# A nanobody against an acyl carrier protein, one change at a time

An aspartate is the residue to notice first in this site. It sits on a helix among leucines, so a binder has to satisfy a negative charge and cover greasy surface almost in the same place. The target was the acyl carrier protein of Pedobacter steynii, a member of the family that carries growing acyl chains during fatty acid synthesis. The binder was a nanobody, a single antibody domain that reads its target mainly through three loops, CDR1, CDR2 and CDR3.

The structures and binding effects described here were computed by models, not measured at the bench.

Target sequence: MKKLTETDLMVLDSILEACPTEKVERYLAPGASLADDLGLSRHEINLIGFTVEQELQYRGFPALTDEQILSWEKVQDIIDAVVGITAANSK

Starting nanobody: QVQLQESGGGLVQPGGSLRLSCAASGSISSIRSTGWYRQPPGKQREWVATIFFGGLTLYADSVKGRFAISRDNAKNTVYLQMNDLKPEDTAVYYCNARLRFGSSWGQGTQVTVSS

Structure prediction before any mutation:
Amino acid sequence: MKKLTETDLMVLDSILEACPTEKVERYLAPGASLADDLGLSRHEINLIGFTVEQELQYRGFPALTDEQILSWEKVQDIIDAVVGITAANSK
Amino acid sequence: QVQLQESGGGLVQPGGSLRLSCAASGSISSIRSTGWYRQPPGKQREWVATIFFGGLTLYADSVKGRFAISRDNAKNTVYLQMNDLKPEDTAVYYCNARLRFGSSWGQGTQVTVSS
């Protein structure tokens, strides 16, 4: 059973901030498909990537890569990318 | 800066109910989401529930169906309605406001579920 972490919550906040659409507000969850469940376009996924990158940058972490952002299919993929960056560069 | 004050904790019998309140003051327009966490005796703090921008709510599996998080924007207060309380719900409950940059924590309110 999944417990939501601080990283999970940050990513969910970022998605809602970038793309506060009816589908996102209704169906947002870590297991949700960006395209199929949330109805997000490539442009909207890129906007989410930019929003997440701003928070990472504020916290002093490296930026996401274009390859990472292009690879995202589910909300969990975004979470995994942020976890990877923050774990590799923490403490 | 955002200040949070929890209230509504207490002693309750198993099966009982409590409603916790988290009143926010200060730069409240900067709050993106507000959540409840709890720290059981001798354990690490764990996530309970969050209410996000726009009203989306998410719950930990251990409380889903028994707890309900809600928000009154006129009072700048987030509530946690806790029903069908069990001894394992005994903990200090903390409210957390997630800001665009950083977060703010309350000081906590004790909930004790005991016969």
């Amino acid at each position: 059973m999944k417990k939501l972490t601080e990283t999970d919550l940050m990513v969910l906040d970022s998605i809602l901030e970038a793309c506060p659409t009816e589908k996102v507000e209704r169906y947002l969850a870590p297991g949700a498909s960006l395209a199929d469940d949330l109805g997000l376009s490539r442009h909207e996924i890129n906007l989410i990537g930019f929003t997440v990158e701003q928070e990472l940058q504020y916290r002093g972490f490296p930026a996401l890569t274009d390859e990472q952002i292009l690879s995202w299919e589910k909300v969990q993929d975004i979470i995994d990318a942020v976890v990877g960056i923050t774990a590799a560069n923490s403490k | 800066q955002v200040q949070l004050q929890e209230s509504g904790g207490g002693l309750v019998q198993p099966g009982g109910s409590l409603r916790l309140s988290c009143a926010a003051s200060g730069s409240i327009s900067s709050i993106r989401s507000t959540g409840w966490y709890r720290q059981p005796p001798g354990k690490q703090r764990e996530w309970v529930a969050t209410i996000f921008f726009g009203g989306l709510t998410l719950y930990a599996d251990s409380v889903k169906g028994r707890f309900a998080i809600s928000r009154d924007n006129a009072k700048n207060t987030v509530y946690l309605q806790m029903n069908d309380l069990k001894p394992e719900d005994t903990a200090v409950y903390y409210c957390n406001a997630r800001l665009r940059f950083g977060s703010s924590w309350g000081q906590g309110t004790q909930v004790t579920v005991s016969s």

Residues are numbered sequentially along each chain, not by an antibody scheme. The aspartate is target Asp13. Around it lay target Leu9, Leu12 and Leu16, with the acidic residues Glu6, Glu17 and Glu55 close by. In the starting model, binder Phe52 in CDR2 covered the leucines and touched Asp13, while binder Ser33 in CDR1 hydrogen-bonded to Asp13. Binder Arg98 in CDR3 formed salt bridges with Glu6 and Asp13, and its neighbour Arg100 formed one with Glu17. Binder Phe101 rested on target Tyr58. At the edge of the site, binder Trp47 and Leu58 met target Leu4, and binder Leu56 met target Leu28. Each candidate below was compared with the parent sequence, meaning the best design up to that point.

1. The first candidate carried F52H and L58M, both in CDR2, and was classified as affinity-reducing by prediction. In the parent sequence, Phe52 lay against target Leu9, Leu12, Asp13 and Leu16, and Leu58 lay against Leu4. The model gave no reliable placement for the new side chains. Histidine is more polar than phenylalanine and probably suited the leucines less well, but the two changes came together and their effects cannot be separated. The parent sequence was kept.

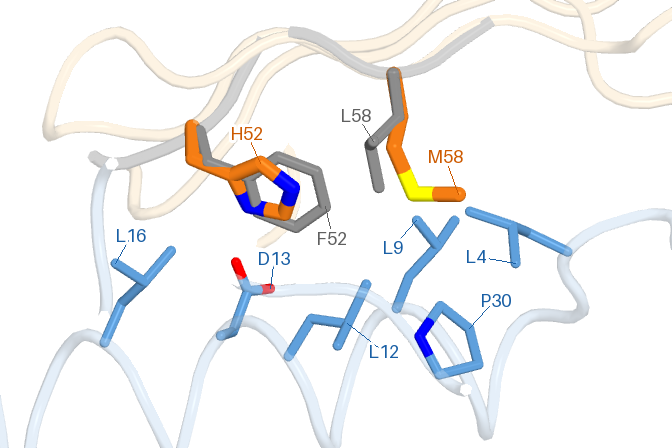
F52H and L58M laid onto the parent pose, with the old side chains in gray, the new ones in orange and target residues including Leu4, Leu9, Leu12, Asp13 and Leu16 in blue. Dashes in these pictures mark polar contacts in a single prediction; some don't hold up in repeat predictions, and the text doesn't count them.

2. It was the variant with F52I in CDR2 and F101L in CDR3 that was assessed next, and its predicted binding was weaker than that of the parent sequence. Phe52 had covered the leucines around Asp13, and Phe101 had rested on target Tyr58. Both replacements were greasy but lacked an aromatic ring, so polarity was not the issue; loss of the flat ring at position 52 may have contributed. The pose was too uncertain to show new contacts or to divide the blame. Neither change was carried forward.

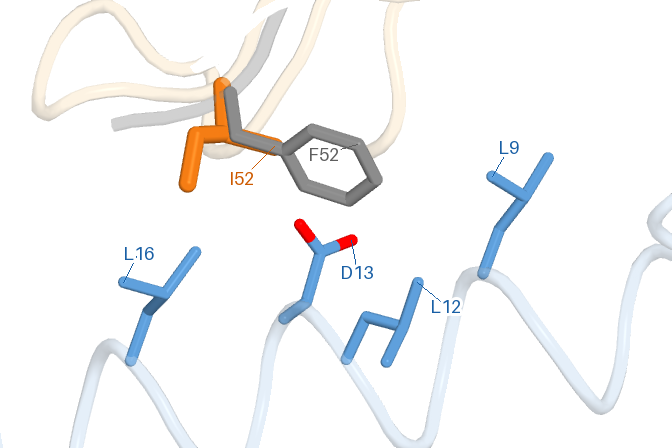
F52I laid onto the parent pose, beside target Leu9, Leu12, Asp13 and Leu16.

3. For the variant F52Q, a single change in CDR2, predicted target affinity was lower than for the parent sequence. This candidate tested position 52 alone. Phenylalanine had packed against Leu9, Leu12, Asp13 and Leu16 of the target; glutamine offered a polar side chain instead, and no dependable pose emerged for it. The likely reason is that a polar amide is a poor partner for three leucines. Phe52 stayed.

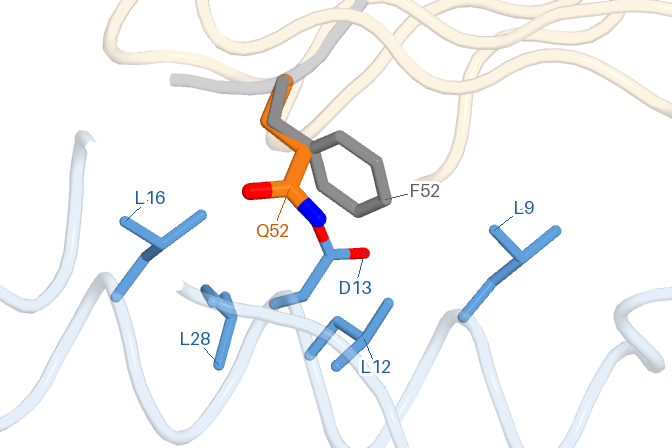
F52Q laid onto the parent pose, with target Leu9, Leu12, Asp13, Leu16 and Leu28 drawn.

4. Under G54D in CDR2 together with F101I in CDR3, the predicted affinity of the binder moved downward. Gly54 had only grazed target Glu25, while Phe101 had packed against Tyr58. An aspartate at position 54 would place a negative charge near a glutamate, which may have been unfavorable. The model did not resolve the new arrangement, however, and the share owed to F101I remains unknown. The parent sequence was unchanged.

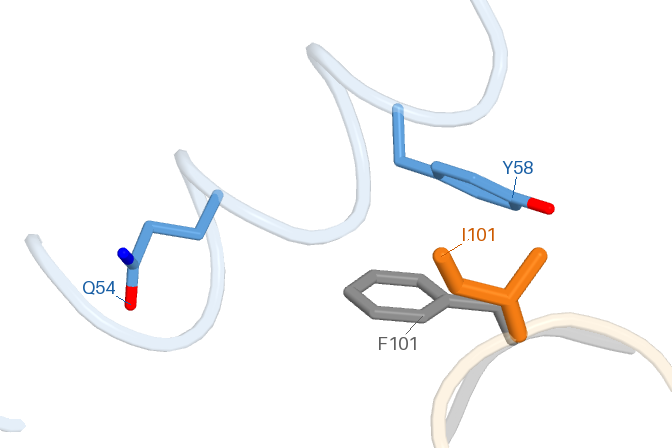
F101I laid onto the parent pose, with target Gln54 and Tyr58 drawn.

5. The candidate N96K, a change in CDR3, was classified as affinity-enhancing by prediction. Asn96 had made no steady contact with the target. Lys96 formed a salt bridge with target Glu6, a natural pairing of opposite charges and the probable source of the gain. Elsewhere, the side chain of binder Asp61, in the framework, gained a hydrogen bond to the backbone of target Lys2 and packed against that residue. N96K was carried forward into the new parent sequence.

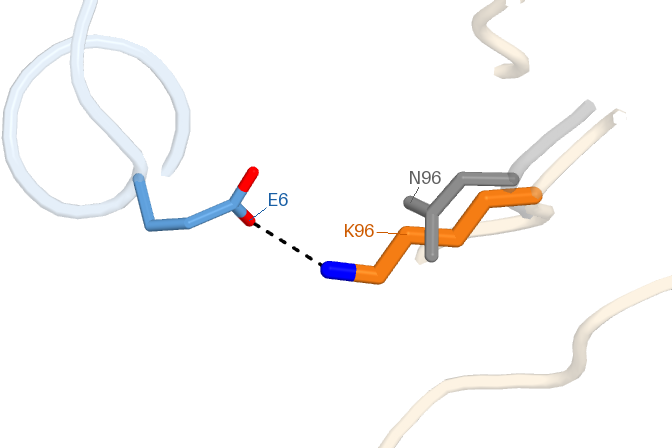
N96K, with target Glu6 drawn.

6. It was the R98M variant, changed in CDR3, that was assessed here, and its predicted binding was far weaker than that of the parent sequence. Arg98 now packed against target Met10 and formed salt bridges with Asp13 and Glu55. Methionine is greasy and uncharged, so it could not replace those salt bridges, and this probably hurt in a loop that still held Phe101. No trustworthy pose was obtained for Met98. Arg98 was retained.

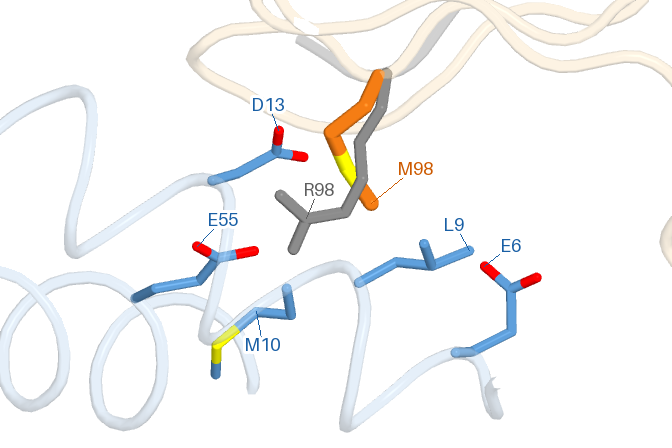
R98M laid onto the parent pose, with target Glu6, Leu9, Met10, Asp13 and Glu55 drawn.

7. For the variant R32K in CDR1, predicted target affinity was far lower than for the parent sequence. Arg32 had packed against target Asp13, hydrogen-bonded to Ser14 and formed salt bridges with Glu17 and Glu55. Lysine keeps the positive charge, so loss of charge cannot account for the fall. The new pose was uncertain, and the known contacts do not settle the cause. Arg32 stayed in place.

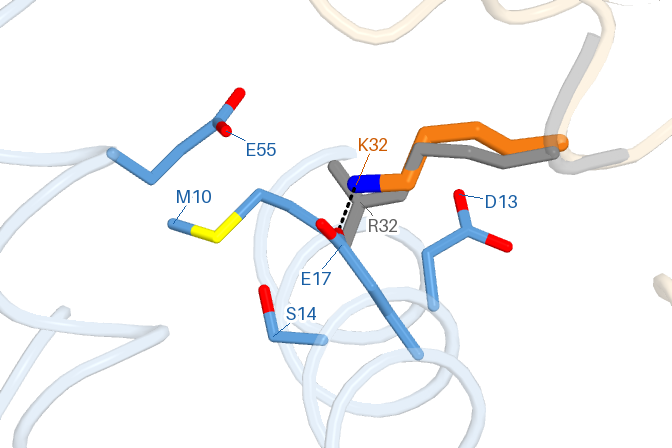
R32K, with target Met10, Asp13, Ser14, Glu17 and Glu55 drawn.

8. Under S30T, also in CDR1, the predicted affinity of the binder did not move appreciably. Neither Ser30 nor Thr30 had a steady contact with the target, which fits the flat result. The one recorded difference lay elsewhere: binder Asp61 no longer packed against target Lys2. The change was not adopted, and the parent sequence continued.

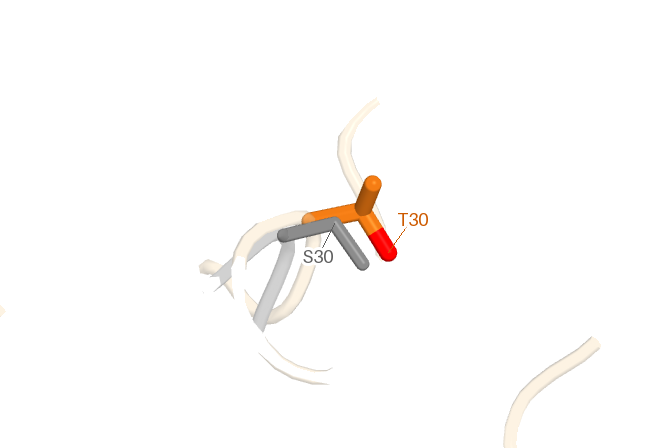
S30T, with no target residue close enough to be drawn.

9. The candidate S33H, changed in CDR1, was classified as strongly affinity-reducing by prediction. Ser33 had hydrogen-bonded to target Asp13 from a small side chain. Histidine can also form hydrogen bonds, but it is much larger, and the likeliest difficulty was finding room for it against the helix. The model could not place it with confidence. Ser33 was kept.

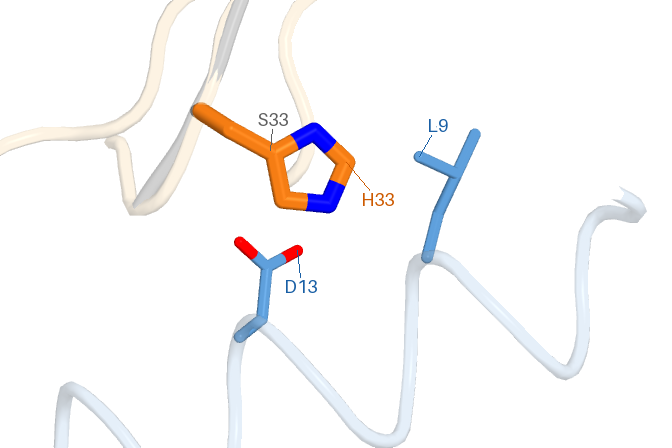
S33H laid onto the parent pose, with target Leu9 and Asp13 drawn.

10. It was the T50V variant, changed in CDR2, that was examined next, and its predicted binding was far weaker than that of the parent sequence. Thr50 had packed against target Leu9. Valine is close to threonine in size but has no hydroxyl group, and by greasiness alone it might have been expected to suit a leucine. The recorded contacts do not explain so large a drop, and the new pose was not reliable. Thr50 remained.

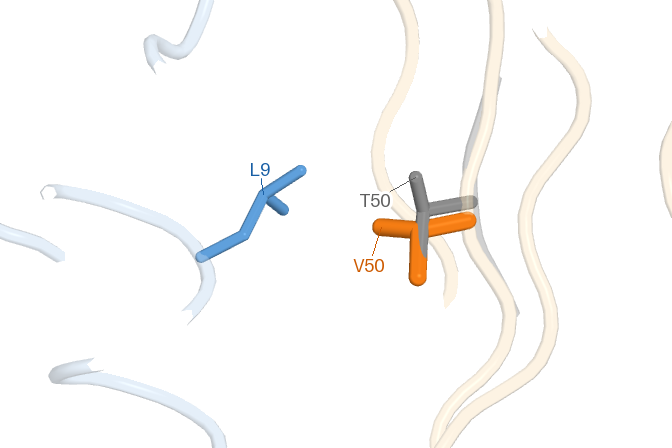
T50V, with target Leu9 drawn.

11. For the variant R98M with F101G, both in CDR3, predicted target affinity was higher than for the parent sequence. Arg98 gave up its salt bridges with Asp13 and Glu55, but Met98 packed against target Glu6, Leu9 and Met10. Phe101 lost its packing on Tyr58, while the backbone of Gly101 hydrogen-bonded to Glu55 and that of Gly102 to Arg59. Binder Arg100 moved its packing from Glu17 to Tyr58. The side chain of Asp61 gained a hydrogen bond to the backbone of Met1 but lost its packing on Lys2, and binder Tyr37 lost a hydrogen bond to Glu6. R98M alone had been predicted far weaker on this same parent sequence, so its effect depended on F101G; a smaller residue 101 may have let the loop resettle. F101G was never tested alone. Both changes were carried forward.

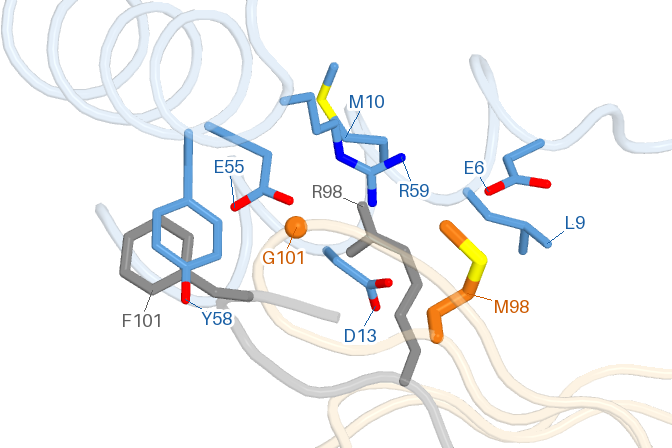
R98M and F101G, with target Glu6, Leu9, Met10, Asp13, Glu55, Tyr58 and Arg59 drawn.

12. Under S30T together with R32K, both in CDR1, the predicted affinity of the binder moved upward. Thr30 again made no steady contact. Lys32 kept the packing on target Asp13 and the salt bridges with Glu17 and Glu55, but lost Arg32's hydrogen bonds to Ser14 and to the backbone of Asp13. The retained charge pairs show how lysine could be tolerated, not why it was better. R32K had failed earlier without S30T and with a different CDR3, so either difference could have mattered. Both changes joined the parent sequence.

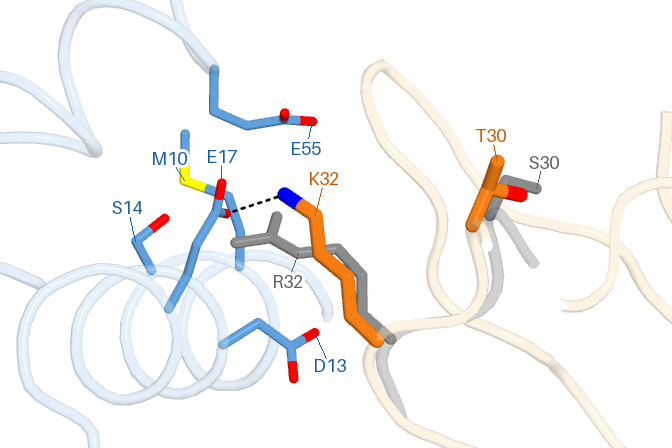
R32K and S30T, with target Met10, Asp13, Ser14, Glu17 and Glu55 drawn.

13. The candidate F53R, changed in CDR2, was classified as affinity-enhancing by prediction. Phe53 had only brushed target Leu16, and Arg53 did no more. The other recorded difference was a loss: binder Met98 no longer packed against target Met10. The contacts therefore do not explain the improvement. Position 53 should not be confused with its neighbour Phe52, which stayed buried against the leucines. F53R was carried forward.

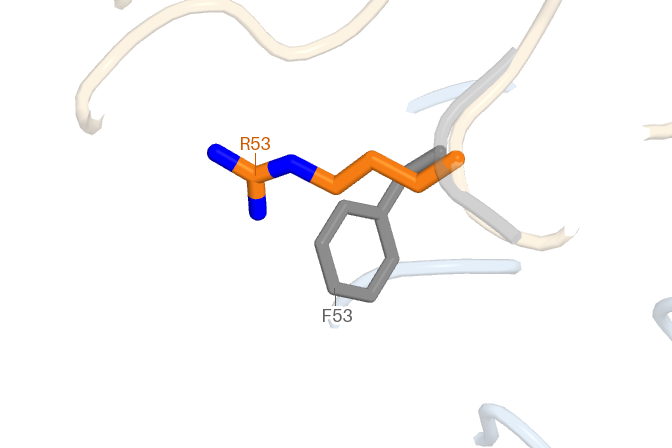
F53R, with no target residue close enough to be drawn.

14. It was the variant with L56M in CDR2 and R100K in CDR3 that was assessed next, and its predicted binding was weaker than that of the parent sequence. Met56 still packed against target Leu28, and Lys100 still packed against and hydrogen-bonded to Tyr58, just as the original residues had. Met98 even regained its contact with Met10. Nothing in these contacts accounts for the decline, and the pair cannot be separated. The parent sequence kept Leu56 and Arg100.

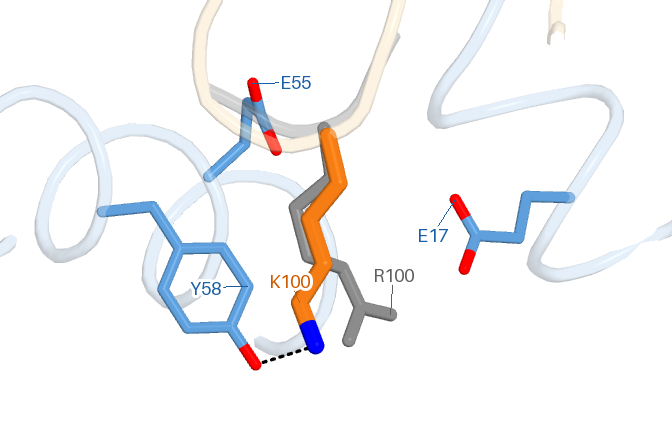
R100K, with target Glu17, Glu55 and Tyr58 drawn.

15. For the variant K32Y in CDR1 with L58F in CDR2, predicted target affinity was far lower than for the parent sequence. Lys32 had formed salt bridges with target Glu17 and Glu55, and Leu58 had packed against Met1 and Leu4. Tyrosine carries no positive charge, so losing those salt bridges probably contributed. L58F came along with it, though, and the model offered no firm pose from which to judge its part. Both changes were dropped.

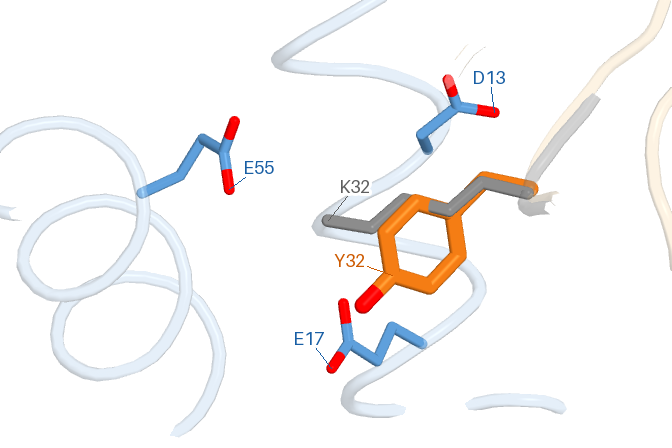
K32Y laid onto the parent pose, with target Asp13, Glu17 and Glu55 drawn.

16. Under L56Y in CDR2, the predicted affinity of the binder moved sharply downward. Leu56 had packed against target Leu28. Tyrosine is bulkier and brings a polar hydroxyl group, and one or both features probably fitted poorly beside that leucine. Its placement could not be modelled with confidence. Leu56 was retained.

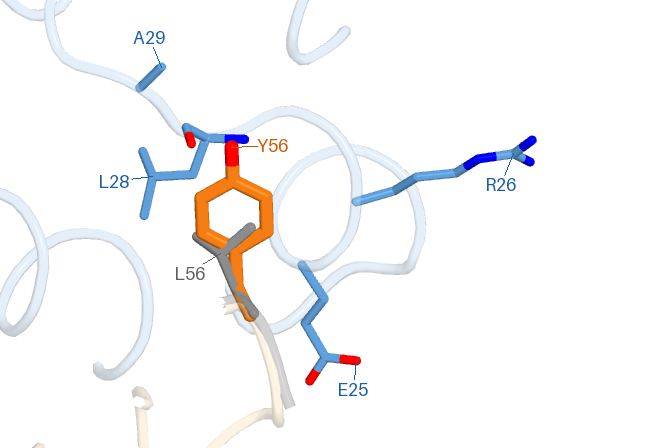
L56Y laid onto the parent pose, with target Glu25, Arg26, Leu28 and Ala29 drawn.

17. The candidate F52W, a single change in CDR2, was classified as strongly affinity-reducing by prediction. Phe52 still covered target Leu9, Leu12, Asp13 and Leu16. Tryptophan is aromatic and greasy too, so its greater size is the likeliest problem, although the pose was not secure. Phe52 held its place.

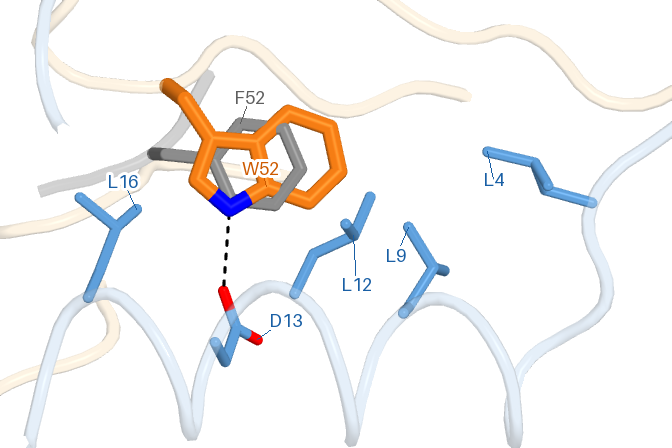
F52W, with target Leu4, Leu9, Leu12, Asp13 and Leu16 drawn.

18. It was the variant with G101I and G102N, both in CDR3, that was assessed here, and its predicted binding was far weaker than that of the parent sequence. The backbone of Gly101 had hydrogen-bonded to target Glu55, and Gly102 had lightly touched Glu55 and Arg59. Both replacements added side chains where there had been none, and the extra bulk may have disturbed this close approach. No dependable pose was found, and the two changes were not separated. Both glycines stayed.

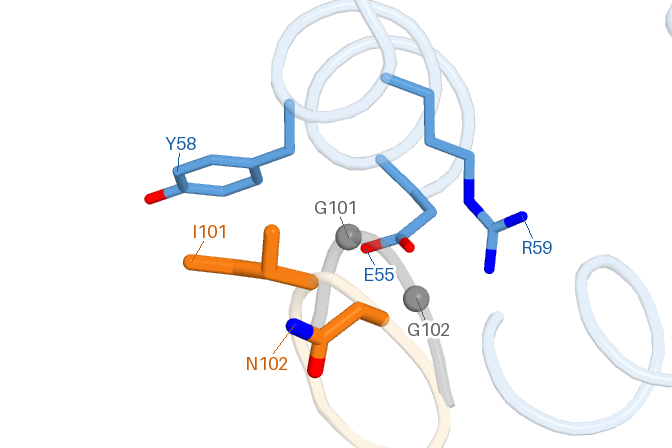
G101I and G102N laid onto the parent pose, with target Glu55, Tyr58 and Arg59 drawn.

The best design was therefore the parent sequence left after F53R. It combined S30T, R32K, F53R, N96K, R98M and F101G, and its predicted binding was far stronger than that of the starting nanobody.

Final nanobody: QVQLQESGGGLVQPGGSLRLSCAASGSISTIKSTGWYRQPPGKQREWVATIFRGGLTLYADSVKGRFAISRDNAKNTVYLQMNDLKPEDTAVYYCKAMLRGGSSWGQGTQVTVSS

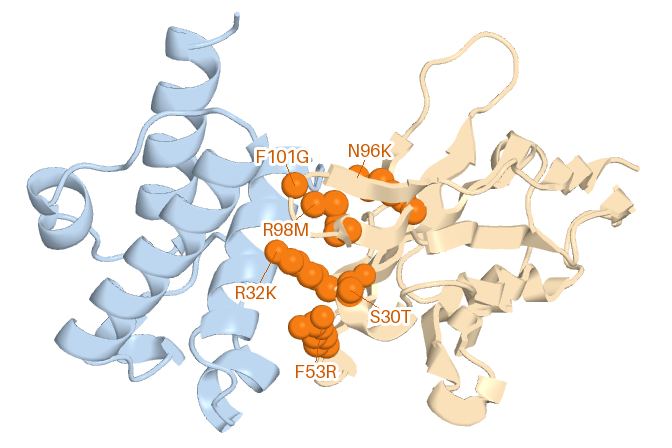
The whole final complex, with the target in pale blue, the binder in pale orange and the side chains that differ from the start as orange spheres.

What this target wants, as far as the predictions go, is a greasy center with positive charge around it. Phenylalanine was favored at binder position 52, over Leu9, Leu12, Asp13 and Leu16. Glutamine and tryptophan each did worse there alone, and histidine and isoleucine did worse in company with other changes. Leucine was favored at position 56, beside Leu28: tyrosine was clearly disfavored, while the case against methionine is clouded by R100K. Leucine at 58 also remained in the best design, but neither of its replacements was tested alone.

The acidic residues favored positive partners. Lys96 paired with Glu6 and gave the clearest gain with a simple explanation. A positive residue at 32 could reach Glu17 and Glu55, with lysine favored only alongside S30T and the remodelled CDR3. Close to Asp13, the predictions favored keeping Ser33, and beside Leu9 they favored keeping Thr50, though the reason for the latter is unclear.

In CDR3, methionine at 98 was favored only together with glycine at 101, so those two positions are best designed as a pair. Arg100 rested on Tyr58 in the final model, and its one replacement was not tested alone. Arginine at 53 was favored without a visible reason. The predictions advise against polar or oversized groups over the leucines, against giving up the positive charge at 32, and, more tentatively, against side chains at glycines 101 and 102 or a negative charge near Glu25.